# Tuning an antibody against E. coli YobA

The surface this antibody covered on YobA, an Escherichia coli protein, consisted of two short strands, the turn between them and several neighboring loops. It mixed small hydrophobic patches with acidic and basic side chains.

Target sequence: HAHLTHQYPAANAQVTAAPQAITLNFSEGVETGFSGAKITGPKNENIKTLPAKRNEQDQKQLIVPLADSLKPGTYTVDWHVVSVDGHKTKGHYTFSVK

Starting antibody Fv: VH: QVQLVQSGAEVKKPGASVKVSCKAFGYTFTDYAIHWVRQAPGQGLEWVGWIIPEDGITRYAQKFQGRVTMTRDTSISTAYMELSRLRSDDTAVYYCARVASDIEGSALEYWGQGTMVTVSS VL: DIQMTQSPSSVSASVGDRVTIACQASQSIDDDLNWYQQRPGKAPQLLIYKASNLASGVPSRFSGSGSGTDFTLTINSLQPEDFATYYCQQDYSLPFTFGGGTKLEIK

In silico complex, binder last:
């Protein structure tokens, strides 16, 4: 079972530089074709992302590139992954841009 | 308690298809993927792919893409692997397997007894 | 795909011997390495998961070590029932890949 071990931005973090991507690290390798994240902005708007991809140097890291720079506010990340063994997990967390 | 029981041996001619079944016992079938692994006589193990029984999502090793189809019937807790356009080098024992329940990682703890598929001209 | 290279391909040893089997990955796979035992005519059985953890019911004479690219399986006091073929396997990324196997023959 893959579980989230680390994320950037971290849960409940306030970052001063808007990130170019959300990164999610898991306890197991992830299958990118059925893994991803939905990001909701401070006004409940859908934040545009590019297709999720796996880090070439870390098969346990999912990268969700952002299409545009994030404005100040609190963002909700709803993630879902399929691990390399076919197990599904999901979760959510928030972070803020100052 | 977890048990995987496979269908019987098959003899096929080149160009035919074979469908192997794997019936699961002792756990909630939809909670775990069913993996398929094959072994040619006197050779090593080769991962074929997996199916997620809950929604039928599959992943196949690239060399089988286009020839293998994995399906399931959740009402009878059974997974299937169909391999088409058979060749002599598809002769192998085909295993279904499931990952361990309570350990980290994706180790294949539970294995079916294997199904011998022989392809001869 | 991650290539798994196993050595030796076969080994002949006596009851009571200490046997070491090596497995090398073509890239770092962290500790995502499993070992299986397969008796003739039988399905593989899990021995070691995550490089060094014994699976349930596996005798303590079996041990595994390593991380990154280099891994070993050790049998500290070979018993007659250990006659089998041993496979390493990575579960770091798809496709899962296995080593070529090591056949252990008991003298």
């Amino acid at each position: 079972h893959a579980h989230l071990t680390h994320q950037y931005p971290a849960a409940n973090a306030q970052v001063t530089a808007a990130p170019q991507a959300i990164t999610l690290n898991f306890s197991e390798g992830v299958e990118t074709g059925f893994s991803g994240a939905k990001i909701t902005g401070p006004k409940n708007e859908n934040i545009k992302t590019l297709p999720a991809k796996r880090n070439e140097q870390d098969q346990k890291q999912l990268i969700v590139p952002l299409a545009d720079s994030l404005k100040p506010g609190t963002y909700t990340v709803d993630w879902h992954v399929v691990s390399v063994d076919g197990h599904k997990t999901k979760g959510h967390y928030t972070f803020s841009v100052k | 308690q977890v048990q995987l029981v496979q269908s019987g041996a098959e003899v096929k001619k080149p160009g035919a298809s074979v469908k192997v079944s794997c019936k699961a016992f002792g756990y909630t079938f939809t909670d775990y993927a069913i993996h398929w692994v094959r072994q040619a006589p006197g050779q090593g193990l080769e991962w074929v792919g997996w199916i997620i029984p809950e929604d039928g999502i599959t992943r196949y090793a690239q060399k089988f893409q286009g020839r293998v189809t994995m399906t399931r019937d959740t009402s009878i807790s059974t997974a299937y692997m169909e391999l088409s356009r058979l060749r002599s080098d598809d002769t192998a024992v085909y295993y279904c397997a499931r990952v361990a329940s309570d350990i980290e990682g994706s180790a294949l703890e539970y294995w079916g007894q294997g199904t011998m598929v022989t392809v001869s001209s | 795909d991650i290539q798994m290279t196993q050595s030796p391909s076969s080994v002949s040893a006596s009851v009571g011997d200490r046997v070491t089997i090596a497995c090398q990955a073509s890239q770092s796979i962290d500790d995502d390495l499993n070992w299986y035992q397969q008796r003739p005519g039988k399905a593989p059985q899990l021995l070691i998961y995550k490089a060094s953890n014994l699976a349930s019911g596996v005798p303590s004479r079996f041990s595994g070590s390593g991380s990154g690219t280099d891994f070993t399986l050790t049998i500290n006091s070979l018993q007659p029932e250990d006659f089998a073929t041993y496979y390493c396997q990575q579960d770091y990324s798809l496709p899962f890949t296995f080593g070529g196997g090591t056949k252990l023959e008991i003298k």

All structures and binding effects were computed with a model, not measured. Antibody residues carry HC or LC for heavy or light chain, and unprefixed residues belong to YobA. Numbering is sequential along each chain.

Each variant was built on the template, the best design up to that point, and compared with it.

## HC A33→N + HC H35→R + HC G105→K

HC A33 rested against G86, HC H35 hydrogen-bonded to the backbone of D85, and HC G105 grazed H1, E28 and D85. Enlarging all three was predicted to be very harmful. No reliable binding pose emerged, perhaps because the turn around D85 no longer had room.

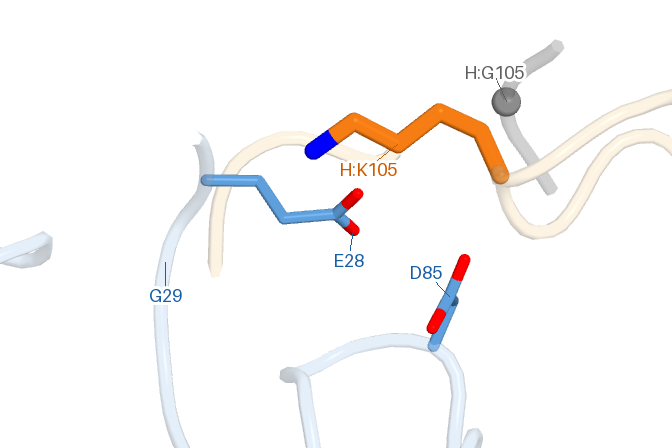
HC G105→K near E28, G29 and D85, with the old binder overlaid on the new pose (old side chain gray, new orange, target residues blue). These views use one predicted model apiece and draw its polar contacts as dashes; the description keeps to bonds found in a majority of the models.

## HC I52→L + HC D55→W

HC I52 lay against G86 and K88, while HC D55 formed a salt bridge with K88. Predicted binding was far weaker after their replacement, and the antibody could not be placed with confidence. Lost charge pairing, added bulk or leucine's different branching could each have been responsible.

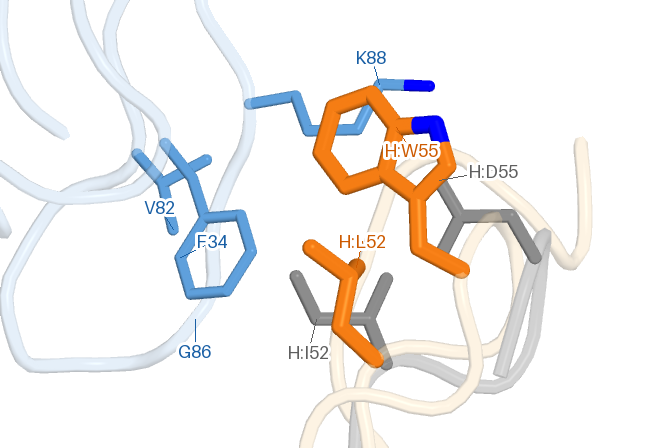
HC I52→L + HC D55→W beside F34, V82, G86 and K88.

## HC A33→T + HC H35→N + LC F96→V

The original residues cradled the turn: HC A33 at G86, HC H35 at D85, and LC F96 at V84 and D85. This combination was predicted to destabilize the complex severely. The pose became uncertain, possibly because removing two rings left the turn poorly supported.

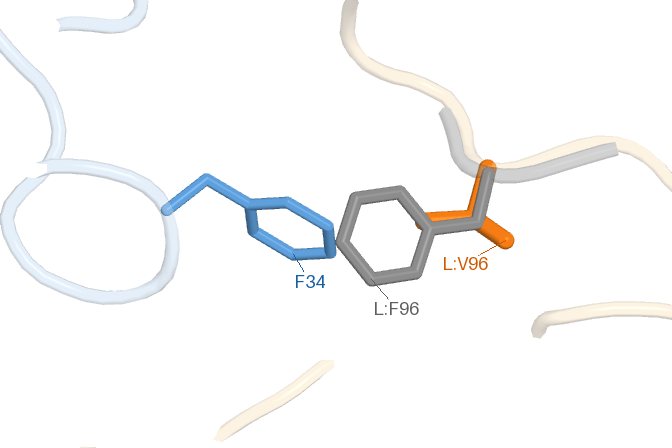
LC F96→V and F34, with the old binder overlaid on the new pose.

## HC I57→L + LC F96→W

HC I57 touched F34, and LC F96 met V84 and D85. The replacements were predicted to be harmless but no improvement, so the template stayed. Both new residues kept the same partners, suggesting that these sites tolerated similar chemistry in a different shape.

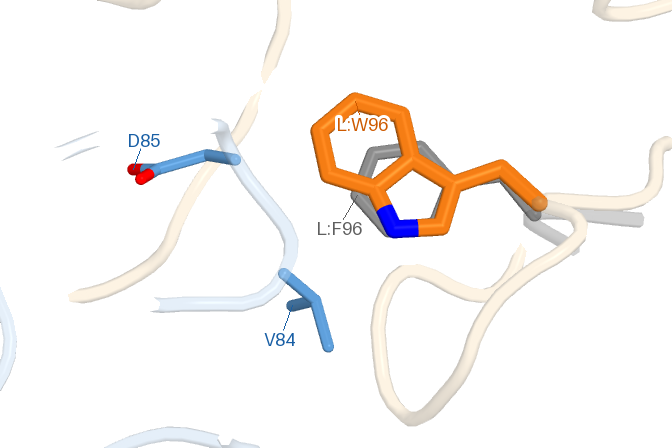
LC F96→W next to V84 and D85.

## LC S93→T + LC L94→T

LC S93 sat against Q59 and LC L94 against V84. With threonine at both, predicted affinity was about the same, and neither was adopted. Those contacts persisted, while LC T93 hydrogen-bonded to R54 and LC T94 to E31. Packing lost elsewhere, at F34 and K60, may have offset the gains.

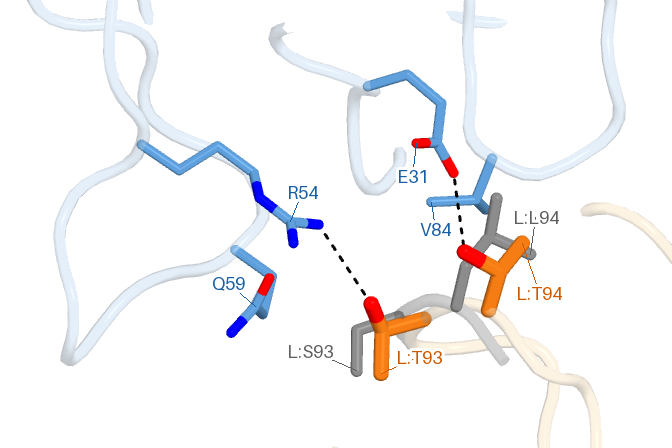
LC S93→T + LC L94→T among E31, R54, Q59 and V84.

## HC W50→T + HC I52→T + LC Y92→W

HC W50 covered V82, D85 and G86 and hydrogen-bonded to the V84 backbone. HC I52 touched G86 and K88, while LC Y92 lay along Q59 and K60, bonding to the Q59 backbone. Replacing them made predicted binding much weaker. No dependable pose remained, plausibly because two small threonines could not cover the same surface, although the LC replacement may have contributed.

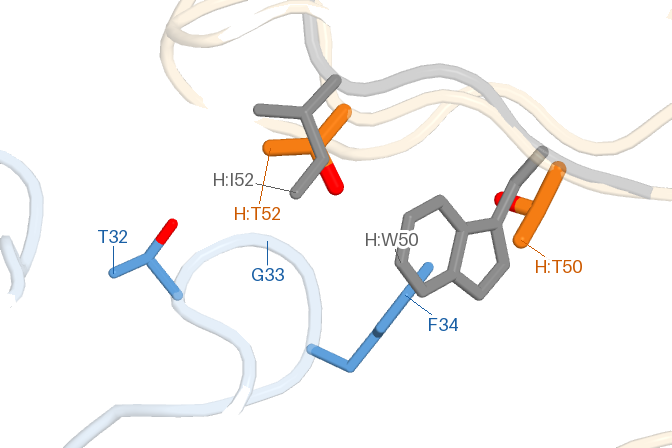
HC W50→T + HC I52→T near T32, G33 and F34, with the old binder overlaid on the new pose.

## HC W50→M + HC S106→H + LC D30→Q

HC W50 spanned the turn, HC S106 hydrogen-bonded to D85, and LC D30 paired with K60. This variant was predicted to be very harmful and gave no trustworthy pose. Methionine lacks tryptophan's ring and hydrogen-bond donor, histidine is bulkier than serine, and glutamine is uncharged, so any of them might have mattered.

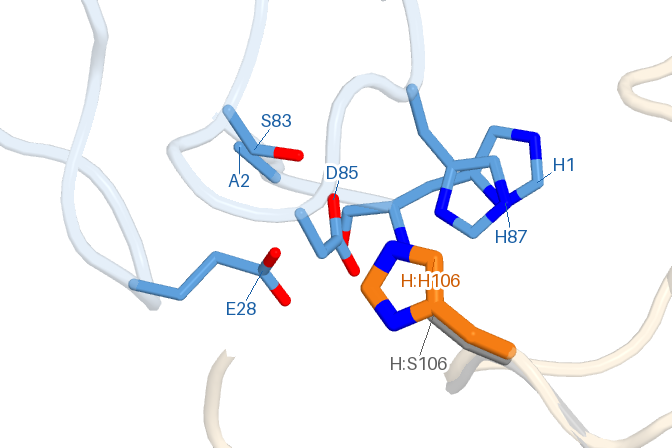
HC S106→H near E28, D85 and H87, with the old binder overlaid on the new pose.

## LC S93→V + LC F96→W

LC S93 contacted Q59, and LC F96 contacted V84 and D85. The pair of replacements was predicted to be slightly helpful, and both entered the template. Their partners were unchanged, though HC Y32 gained contact with H87 and HC V99 eased away from D85. The larger ring may have fitted more snugly, but it had brought no gain alongside HC I57→L.

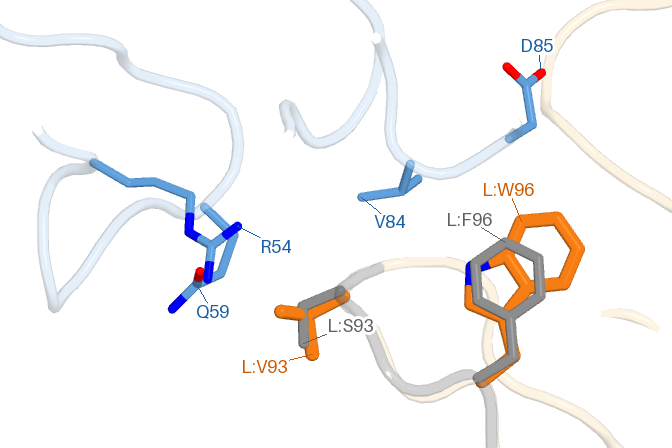
LC S93→V + LC F96→W with R54, Q59, V84 and D85.

## HC Y32→S + LC V93→W

HC Y32 now leaned on H87, and LC V93 on Q59. Shrinking the first and enlarging the second lowered predicted affinity. HC S32 hydrogen-bonded to H87, and LC W93 reached V30, E31, R54 and V84. However, LC Y92 lost its Q59 hydrogen bond and K60 contact, and LC W96 left V84. The new bulk may have displaced useful neighbors.

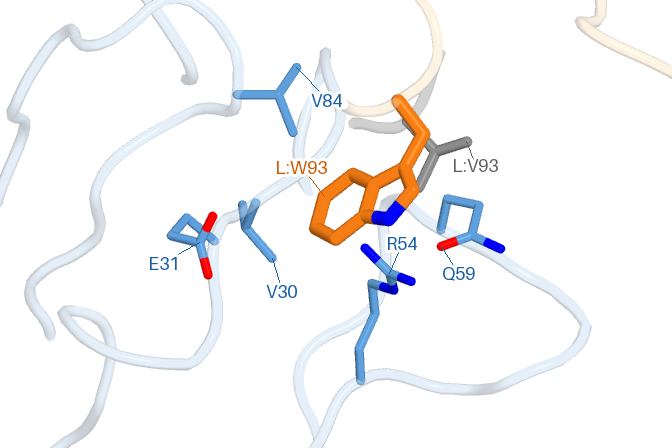
LC V93→W among V30, E31, R54, Q59 and V84.

## HC R59→W + LC V93→S

HC R59 formed a salt bridge with E31 and touched F34, while LC V93 met Q59. Predicted binding hardly changed with these replacements, and the template was retained. HC W59 contacted only E31, LC S93 still met Q59, and LC L94 also reached E31. The salt bridge thus seemed dispensable, or new packing compensated for it.

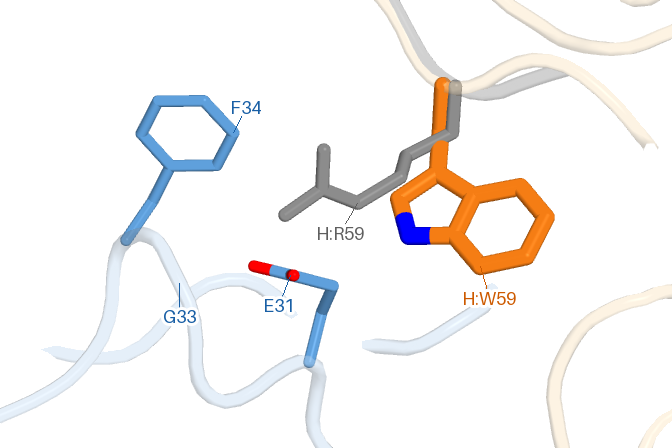
HC R59→W beside E31, G33 and F34.

## HC W50→Q + HC I57→L

HC W50 lay across the turn, and HC I57 against F34. This variant was predicted to destabilize the complex greatly, leaving its geometry unresolved. Because HC I57→L had been tolerated earlier, losing tryptophan was the likelier cause. Glutamine can donate a hydrogen bond but offers no broad aromatic face.

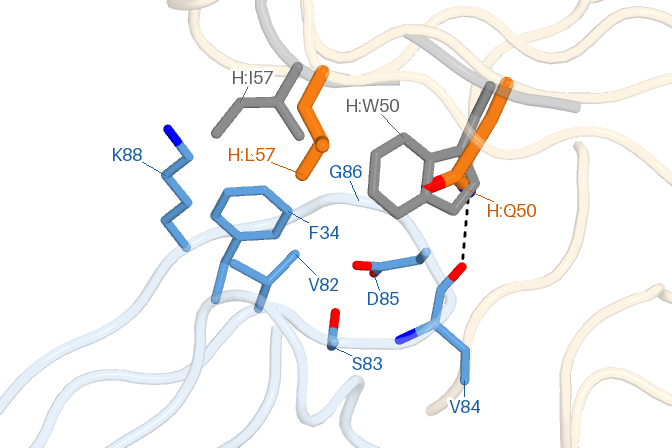
HC W50→Q + HC I57→L with F34, V82 through G86, and K88.

## HC Y32→F + LC D30→R + LC L94→T

HC Y32 touched H87, LC D30 paired with K60, and LC L94 rested on V84. Predicted affinity was higher with the three replacements, which were all carried forward.

HC F32 kept the H87 contact, LC R30 formed a salt bridge with D58 instead of K60, and LC T94 hydrogen-bonded to E31 while retaining V84. The charge reversal probably fitted because that target loop offered both charges, and threonine could offer a hydroxyl to E31 and a methyl to V84. No single replacement could be credited.

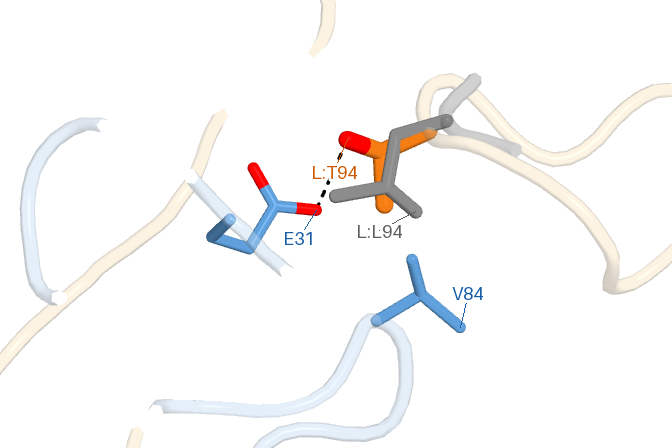
LC L94→T with E31 and V84.

## HC I57→L + HC E104→P + LC A55→L

HC I57 contacted F34, HC E104 only brushed H3, and LC A55 had no consistent target partner. The combination was predicted to be neutral and was not kept. HC L57 stayed on F34, while the other two made no lasting target contact, which probably explained the indifference.

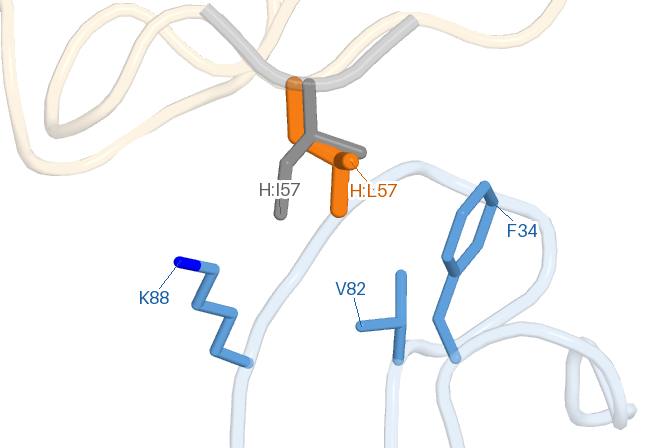
HC I57→L near F34, V82 and K88.

## HC T58→F + HC V99→N

HC T58 skimmed F34, and HC V99 lightly touched D85 and H87. Predicted binding was weaker once they were replaced. HC F58 still hardly reached F34, while HC N99 pressed more closely on D85 and H87. These contacts did not explain the loss, though burying a polar amide may have been costly.

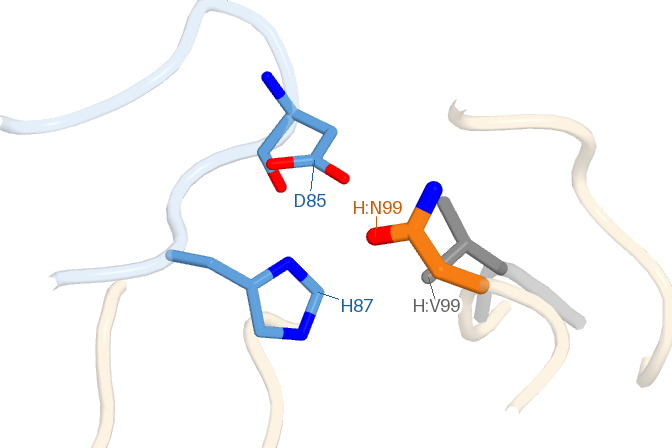
HC V99→N beside D85 and H87.

## HC I57→L + LC D91→S

HC I57 sat against F34, and LC D91 grazed V84. The replacements were predicted to stabilize the complex slightly and joined the template. Both kept their contacts, and HC W50 also reached F34, as it had in the neutral variants containing HC I57→L. Removing a negative charge near the acidic turn may therefore have helped, but that was never tested alone.

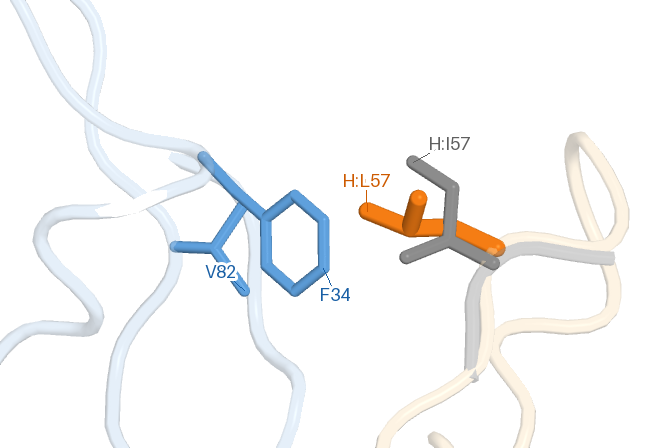
HC I57→L next to F34 and V82.

## HC I52→N + HC S106→K

HC I52 contacted G86 and K88, while HC S106 hydrogen-bonded to E28 and D85. This variant's predicted affinity was far lower. HC N52 bonded to the G86 backbone, but HC E54 lost its salt bridge with K88. HC K106 lay against E28, V84 and D85 without serine's hydrogen bonds. A complementary charge apparently could not make up for the lost fit.

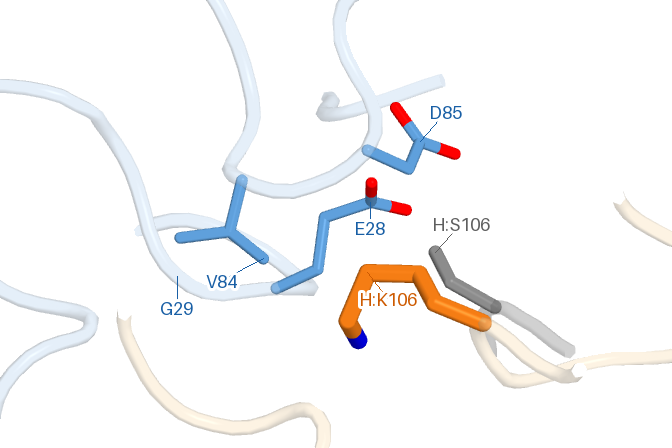
HC S106→K among E28, G29, V84 and D85.

## The final design and what YobA wants

The best design combined HC Y32→F + HC I57→L + LC D30→R + LC D91→S + LC S93→V + LC L94→T + LC F96→W. Its predicted binding was far stronger than the starting antibody's, with moderate confidence in the modelled interface.

Final sequence: VH: QVQLVQSGAEVKKPGASVKVSCKAFGYTFTDFAIHWVRQAPGQGLEWVGWIIPEDGLTRYAQKFQGRVTMTRDTSISTAYMELSRLRSDDTAVYYCARVASDIEGSALEYWGQGTMVTVSS VL: DIQMTQSPSSVSASVGDRVTIACQASQSIRDDLNWYQQRPGKAPQLLIYKASNLASGVPSRFSGSGSGTDFTLTINSLQPEDFATYYCQQSYVTPWTFGGGTKLEIK

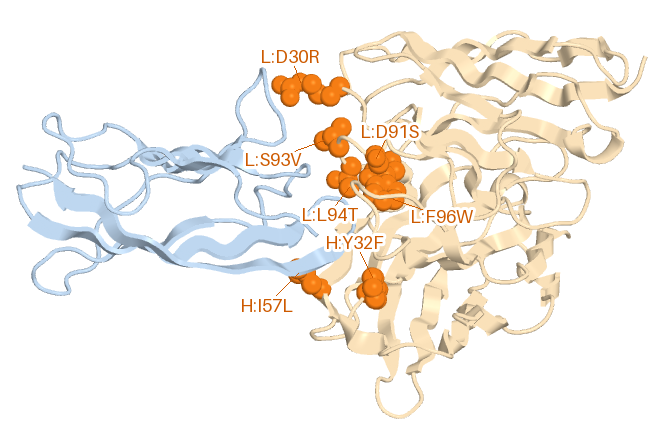
The final complex, with YobA pale blue, the antibody pale orange and side chains that differ from the start as orange spheres.

The predictions favored a close fit around the V84–G86 turn: tryptophan at HC 50, isoleucine at HC 52, an aromatic ring at LC 96, small HC A33, and hydrogen bonds from HC H35 and HC S106. Every variant that altered any of these HC residues was predicted to be very harmful, although none was replaced alone.

Around that core, they favored matched chemistry: acidic HC E54 and HC D55 for K88, LC R30 for D58, LC D32 for K60, and LC T94 between E31 and V84. LC Y92 held the Q59 backbone, and an aliphatic residue at HC 57 suited F34.

They argued against crowding the turn, trading its hydrophobic partners for polar ones, or adding bulk that gains contacts at the expense of its neighbors.